# Shaping a minibinder for Gar1

A tyrosine stands out from a sheet of strands on Gar1, an H/ACA RNA-protein complex protein from Ferroplasmaceae. Nearby lie several leucines, a glycine-proline loop and a scattering of arginines.

Target sequence: MKYECQIVHKRNNEILIRINNCLNLHGKIYDSNEKAIGRITRILGPVSNPYALAYLASVDYSPEKVYVKC

Starting binder, 89 residues: ENGPFTEEFVDDIVESLRVLIEDYRKTDSPERRRRIRENFRRSVRHFLSFAFPESKRRDVERWVDRIEDLAFSGKDEEALREAHRLLSQ

A model of the two together, with the target as the first chain:
Amino acid sequence: MKYECQIVHKRNNEILIRINNCLNLHGKIYDSNEKAIGRITRILGPVSNPYALAYLASVDYSPEKVYVKC
Amino acid sequence: ENGPFTEEFVDDIVESLRVLIEDYRKTDSPERRRRIRENFRRSVRHFLSFAFPESKRRDVERWVDRIEDLAFSGKDEEALREAHRLLSQ
Repeated sequence: MKYECQIVHKRNNEILIRINNCLNLHGKIYDSNEKAIGRITRILGPVSNPYALAYLASVDYSPEKVYVKC
Repeated sequence: ENGPFTEEFVDDIVESLRVLIEDYRKTDSPERRRRIRENFRRSVRHFLSFAFPESKRRDVERWVDRIEDLAFSGKDEEALREAHRLLSQ
């Protein structure tokens, strides 16, 4: 199941995203076309209000939205 | 306006940290308490590392240590105020 995540901040190949129901360390992240564009490297915060750090495959990639799958 | 986070995100991040402190206090499992405290420290470190340049890495580690110590020594509101202040820079 695909979940849209809000991008909090992007710096180079790293993005900080707000995630909801999908706490999958090392899980892939996707763009709106279901293309895998990176992966989650760390989960931050409590289960009820989590954030994730993710690594993007390219510094030039600037998605407007990202998605996670469970 | 000077940092990477909007005021709304700073408020939300600080609330996430508050929930971690509350979770720590609600459990009596030493193992779960240790994991929650580790999560808190890691979360603070990464949020501050986004807010400050690499040249400030030593300062960030000192602030992480202080915030963690305050949060888990009964001074959790002081810890959250300090986190809010730093993330709002």

The binder covers this tyrosine, Y51, and its surroundings with helices 1 and 2. Each design applies one or more swaps to the parent, the best binder so far. All structures and outcomes here are computed predictions, plausible but untested by experiment.

## Design 1: position 46

The swap is H to V at position 46, in helix 2, where histidine hydrogen-bonds to target R42 and rests on R42, L44 and L53. This variant is predicted to bind far more strongly and becomes the parent. Valine keeps only the leucine contacts, which probably suit a nonpolar partner, and binder D12 gains a hydrogen bond to target N49.

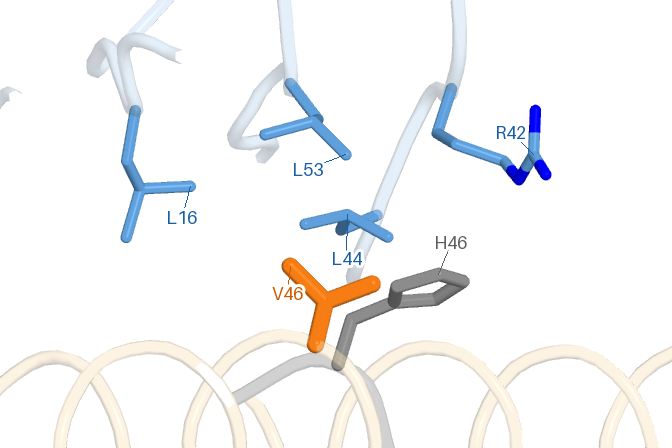
H to V at position 46, with the old side chain gray, the new one orange, and target L16, R42, L44 and L53 blue. Throughout, dashed lines are the polar contacts of just the one model drawn; only those that persist from model to model count as bonds in the text.

## Design 2: positions 12, 16 and 49

The swaps are D to Y at position 12, S to F at 16 and S to Y at 49. The old residues make polar contacts with target R18, N49, Y51 and R11. Following these swaps, the modelled complex is far less stable. No reliable pose emerges; three added rings may crowd the interface.

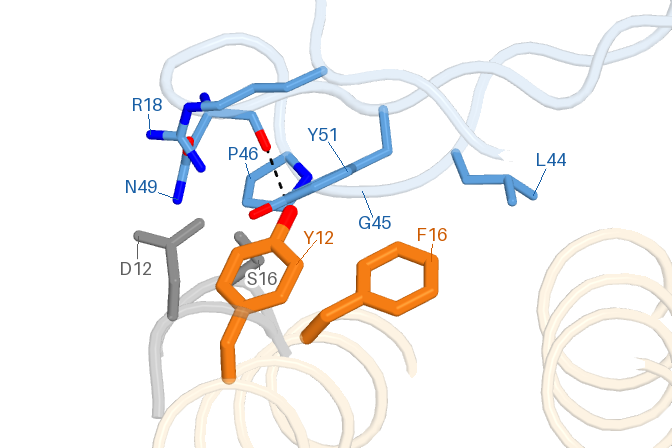
D to Y at position 12 and S to F at 16, near target R18, P46, N49 and Y51.

## Design 3: positions 1, 12 and 76

This design combines E to N at position 1, D to N at 12 and D to P at 76. Only D12 steadily touches the target, forming a salt bridge with R18 and hydrogen bonds with N49 and Y51. Set against the parent, the variant is a stronger predicted binder, and all three swaps carry forward. N12 keeps the hydrogen bonds, and binder F9 now reaches target R18. The salt bridge seems dispensable, though no single swap can take the credit.

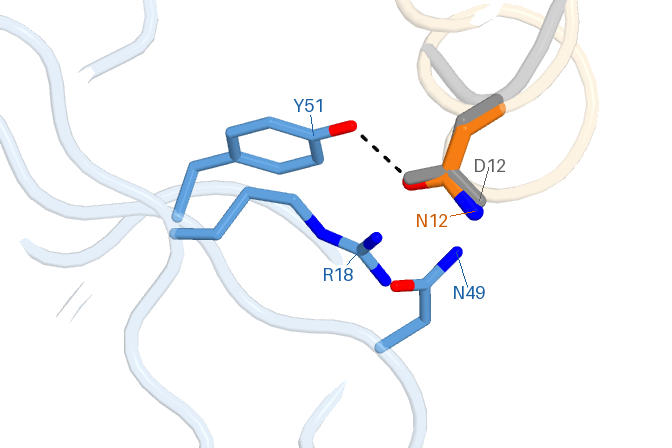
D to N at position 12, beside target R18, N49 and Y51.

## Design 4: position 39

N to S at position 39 shortens a helix 2 side chain that hydrogen-bonds to the backbone of target G45. The computed verdict is a loss. Serine only grazes G45, probably lacking the reach for that bond.

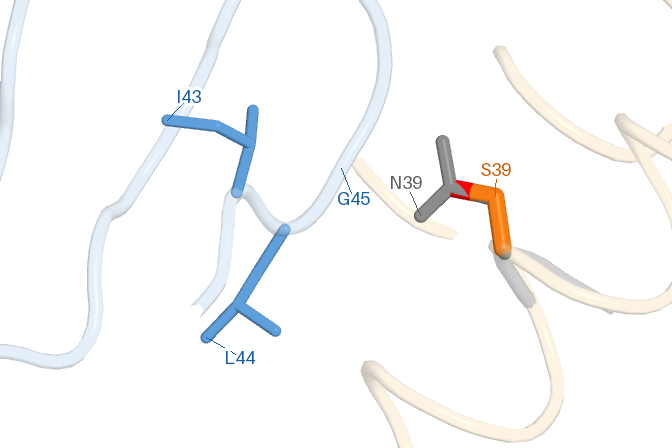
N to S at position 39, with target I43, L44 and G45.

## Design 5: positions 9, 42 and 43

The swaps are F to I at position 9, R to S at 42 and S to I at 43. Binder F9 covers target Q6, V8 and R18, while binder R42 and S43 hydrogen-bond to the target backbone at I43 and G45. Predicted binding worsens greatly. Both bonds vanish, and I9 retains only V8. Any of these losses could contribute.

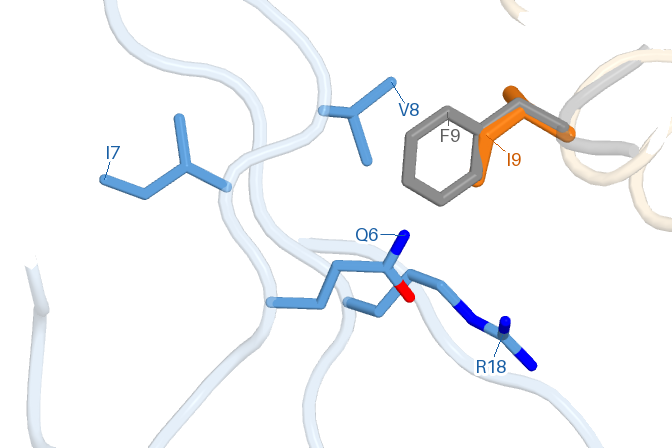
F to I at position 9, near target Q6, V8 and R18.

## Design 6: positions 12, 43 and 50

N to Y at position 12 accompanies S to M at 43 and F to N at 50. N12 and S43 hydrogen-bond to target N49, Y51 and G45; F50 nestles among target H9, R11, E14, L16 and L53. This variant of the parent is expected to bind far more weakly. Its placement is uncertain, and the three effects cannot be separated.

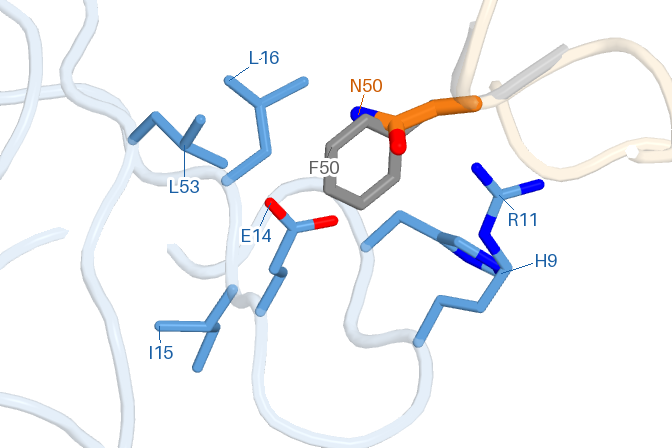
F to N at position 50, laid onto the parent's pose, near target H9, R11, L16 and L53.

## Design 7: position 4

P to L at position 4 replaces a loop residue resting on target H9. After the swap, the complex is predicted to be less stable. Leucine scarcely meets H9, and binder F9 leaves target R18, suggesting a shift at this end of the binder.

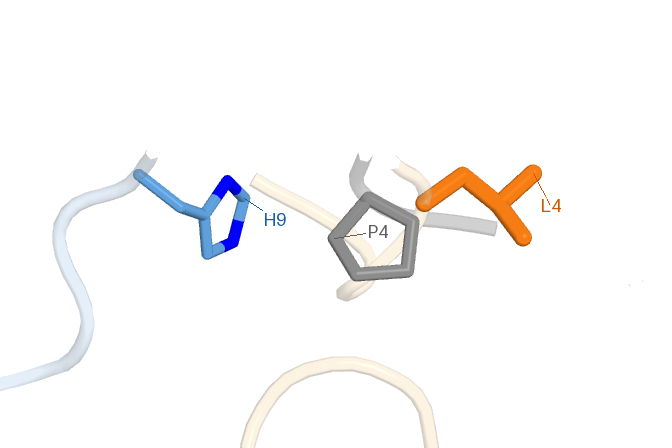
P to L at position 4, beside target H9.

## Design 8: positions 19, 20 and 47

The swaps are V to I at position 19, L to F at 20 and F to L at 47. V19 and L20 cover the target's G45-P46 loop, and F47 lies on target L16, L44 and Y51. Compared with the parent, this is a far weaker binder in the model. It finds no dependable pose, hinting that nonpolar side chains must also match in shape.

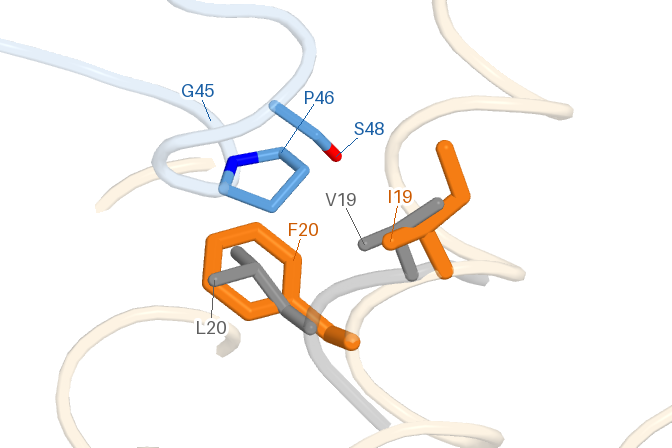
V to I at position 19 and L to F at 20, with target G45, P46 and S48.

## Design 9: position 47

F to L at position 47 now comes alone, removing the helix 2 ring that meets target L16, L44 and Y51. The predicted verdict is a large loss. Leucine merely brushes L16, apparently too small to span the patch. This swap could suffice to explain design 8.

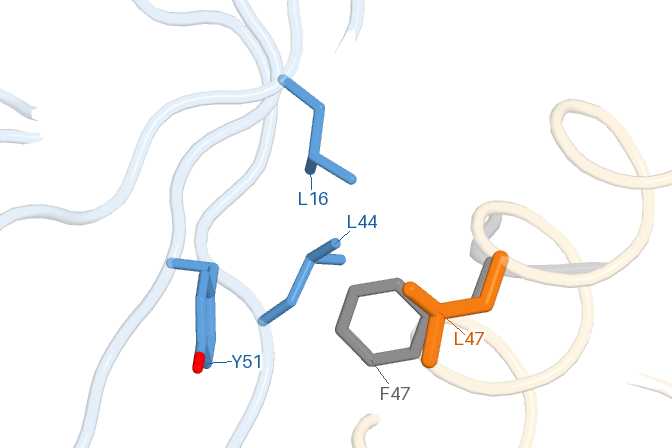
F to L at position 47, facing target L16, L44 and Y51.

## Design 10: position 50

F to D at position 50 puts an acid where a ring contacts target H9, R11, E14, L16 and L53. Computed binding worsens sharply, with no trustworthy pose. Aspartate probably cannot replace the packing against the leucines, and target E14 may repel it.

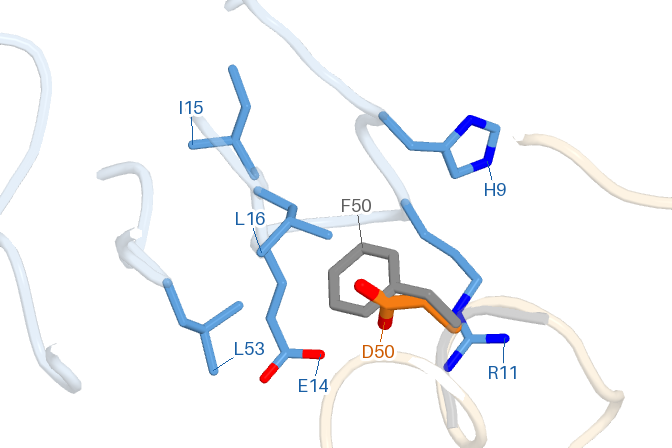
F to D at position 50, laid onto the parent's pose, near target R11, E14, L16 and L53.

## Design 11: position 4

P to A at position 4 trims the residue lying against target H9. The variant is predicted to bind about as well as the parent, which stays. Alanine's backbone hydrogen-bonds to H9, perhaps offsetting the lost packing.

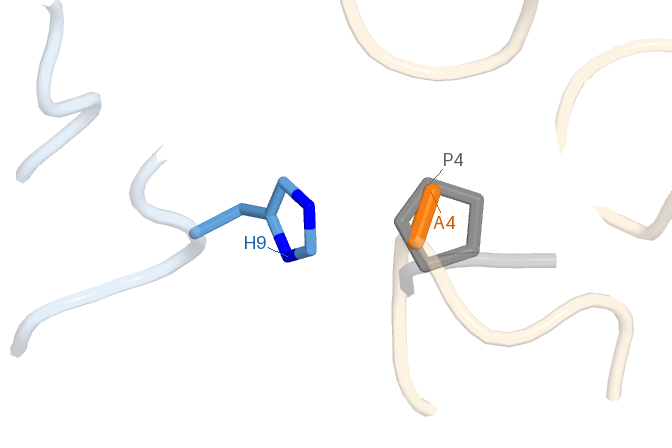
P to A at position 4, next to target H9.

## Design 12: positions 4, 5 and 42

The swaps are P to R at position 4, F to Y at 5 and R to E at 42. P4 and F5 touch target H9, V8 and L16; binder R42 contacts target R42, I43 and L44. Afterward, the modelled complex is about equally stable, and the parent is retained. R4 hardly reaches H9, but Y5 picks it up, and E42 forms a salt bridge with target R42. Gains and losses may cancel.

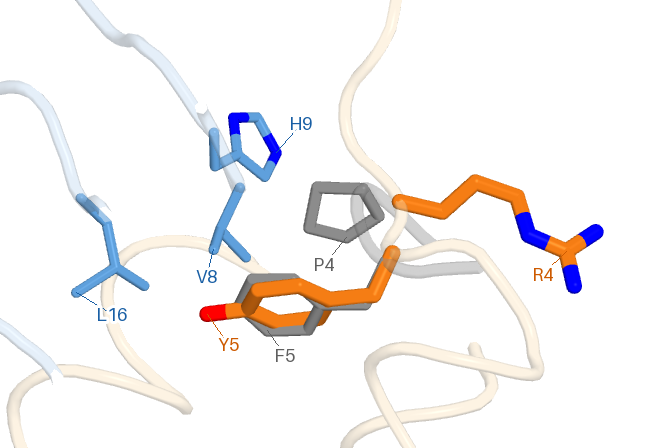
P to R at position 4 and F to Y at 5, with target V8, H9 and L16.

## Design 13: position 47

F to W at position 47 enlarges the ring on target L16, L44 and Y51. Set against the parent, the variant is a weaker predicted binder. Tryptophan keeps those partners, but binder F9 changes contacts and S16 loses its bond to the target N49 backbone. The extra bulk may displace helix 1.

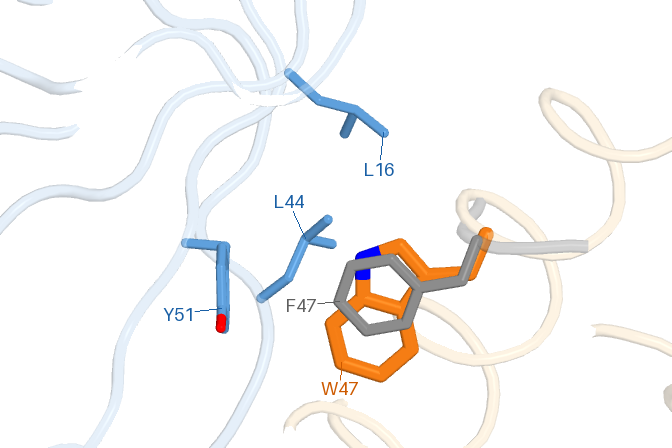
F to W at position 47, against target L16, L44 and Y51.

## Design 14: position 39

N to D at position 39 exchanges the amide bonded to target G45 for a carboxylate. The model's verdict is a large loss. Aspartate makes no lasting contact, probably because it cannot donate a hydrogen bond to a backbone carbonyl.

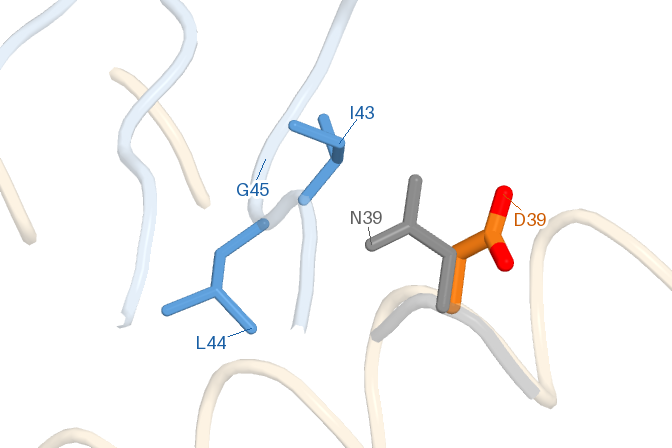
N to D at position 39, near target I43, L44 and G45.

## Design 15: position 20

L to A at position 20 shortens a helix 1 residue covering target G45 and P46. Predicted binding is far worse. Alanine only skims P46, and binder R42 loses target I43 and L44, so leucine likely helps seat both helices.

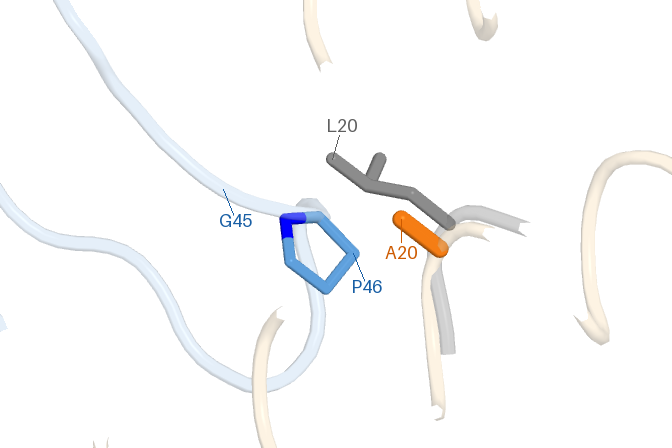
L to A at position 20, beside target G45 and P46.

## Design 16: position 9

F to E at position 9 replaces the helix 1 ring touching target Q6, V8 and R18. This variant is expected to bind more strongly and becomes the parent. Glutamate lies against target V8 and Y51 and hydrogen-bonds to Y51, while binder F50 gains target K10. Pairing with the tyrosine's hydroxyl may be worth more than the ring's packing.

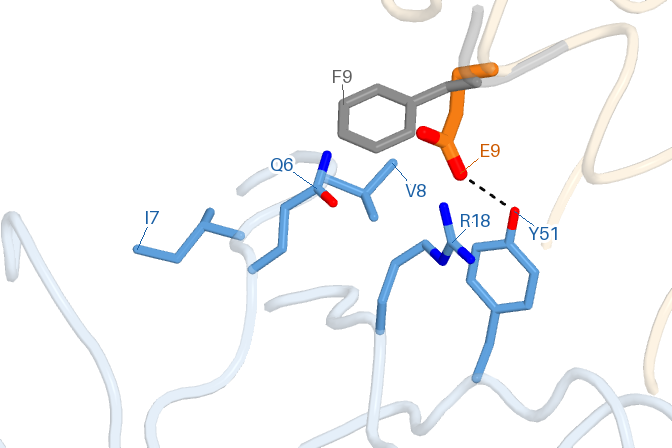
F to E at position 9, among target Q6, V8, R18 and Y51.

## Design 17: position 47

F to W at position 47 is applied to the E9 parent, where phenylalanine still contacts target L16, L44 and Y51. Following the swap, the predicted complex is far less stable. With no reliable pose, contacts cannot explain why the cost exceeds that in design 13.

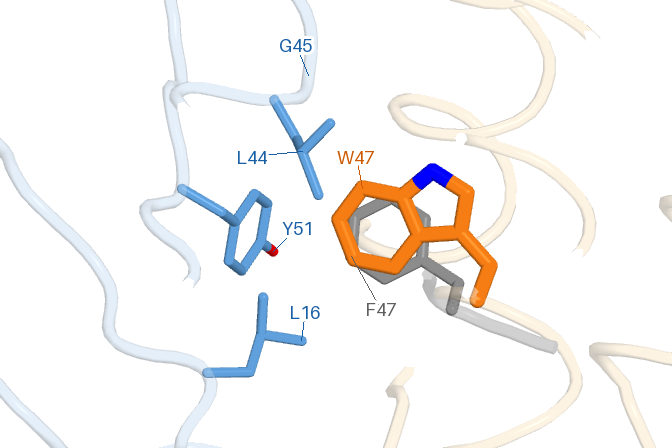
F to W at position 47, with target L16, L44, G45 and Y51.

## What Gar1 wants from a binder

The best overall is design 16: NNGPFTEEEVDNIVESLRVLIEDYRKTDSPERRRRIRENFRRSVRVFLSFAFPESKRRDVERWVDRIEDLAFSGKPEEALREAHRLLSQ

It carries N1, E9, N12, V46 and P76, and is predicted to bind far more strongly than the start.

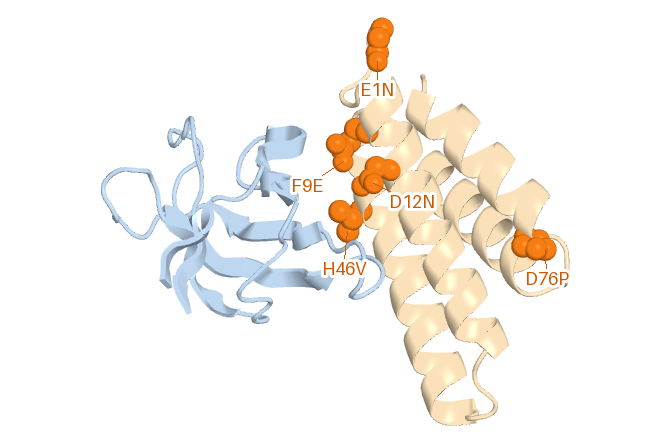
The final complex, with the target pale blue, the binder pale orange and side chains that differ from the start as orange spheres.

The predictions favor closely fitted nonpolar side chains over target L16, L44 and L53: valine at binder position 46 and phenylalanines at 47 and 50. At the target's G45-P46 loop, they favor leucine at binder position 20 and a hydrogen-bond donor with asparagine's reach at 39. Around target N49 and Y51, polar partners fare best: binder E9, N12 and S16, although only E9 is tested alone. Binder R42 and S43 add bonds to the target backbone, but their individual worth is unresolved.

Binder positions 4, 5 and 42 tolerate some change. The predictions argue against leucine at 4, alanine at 20, serine or aspartate at 39, histidine at 46, leucine or tryptophan at 47, and aspartate at 50.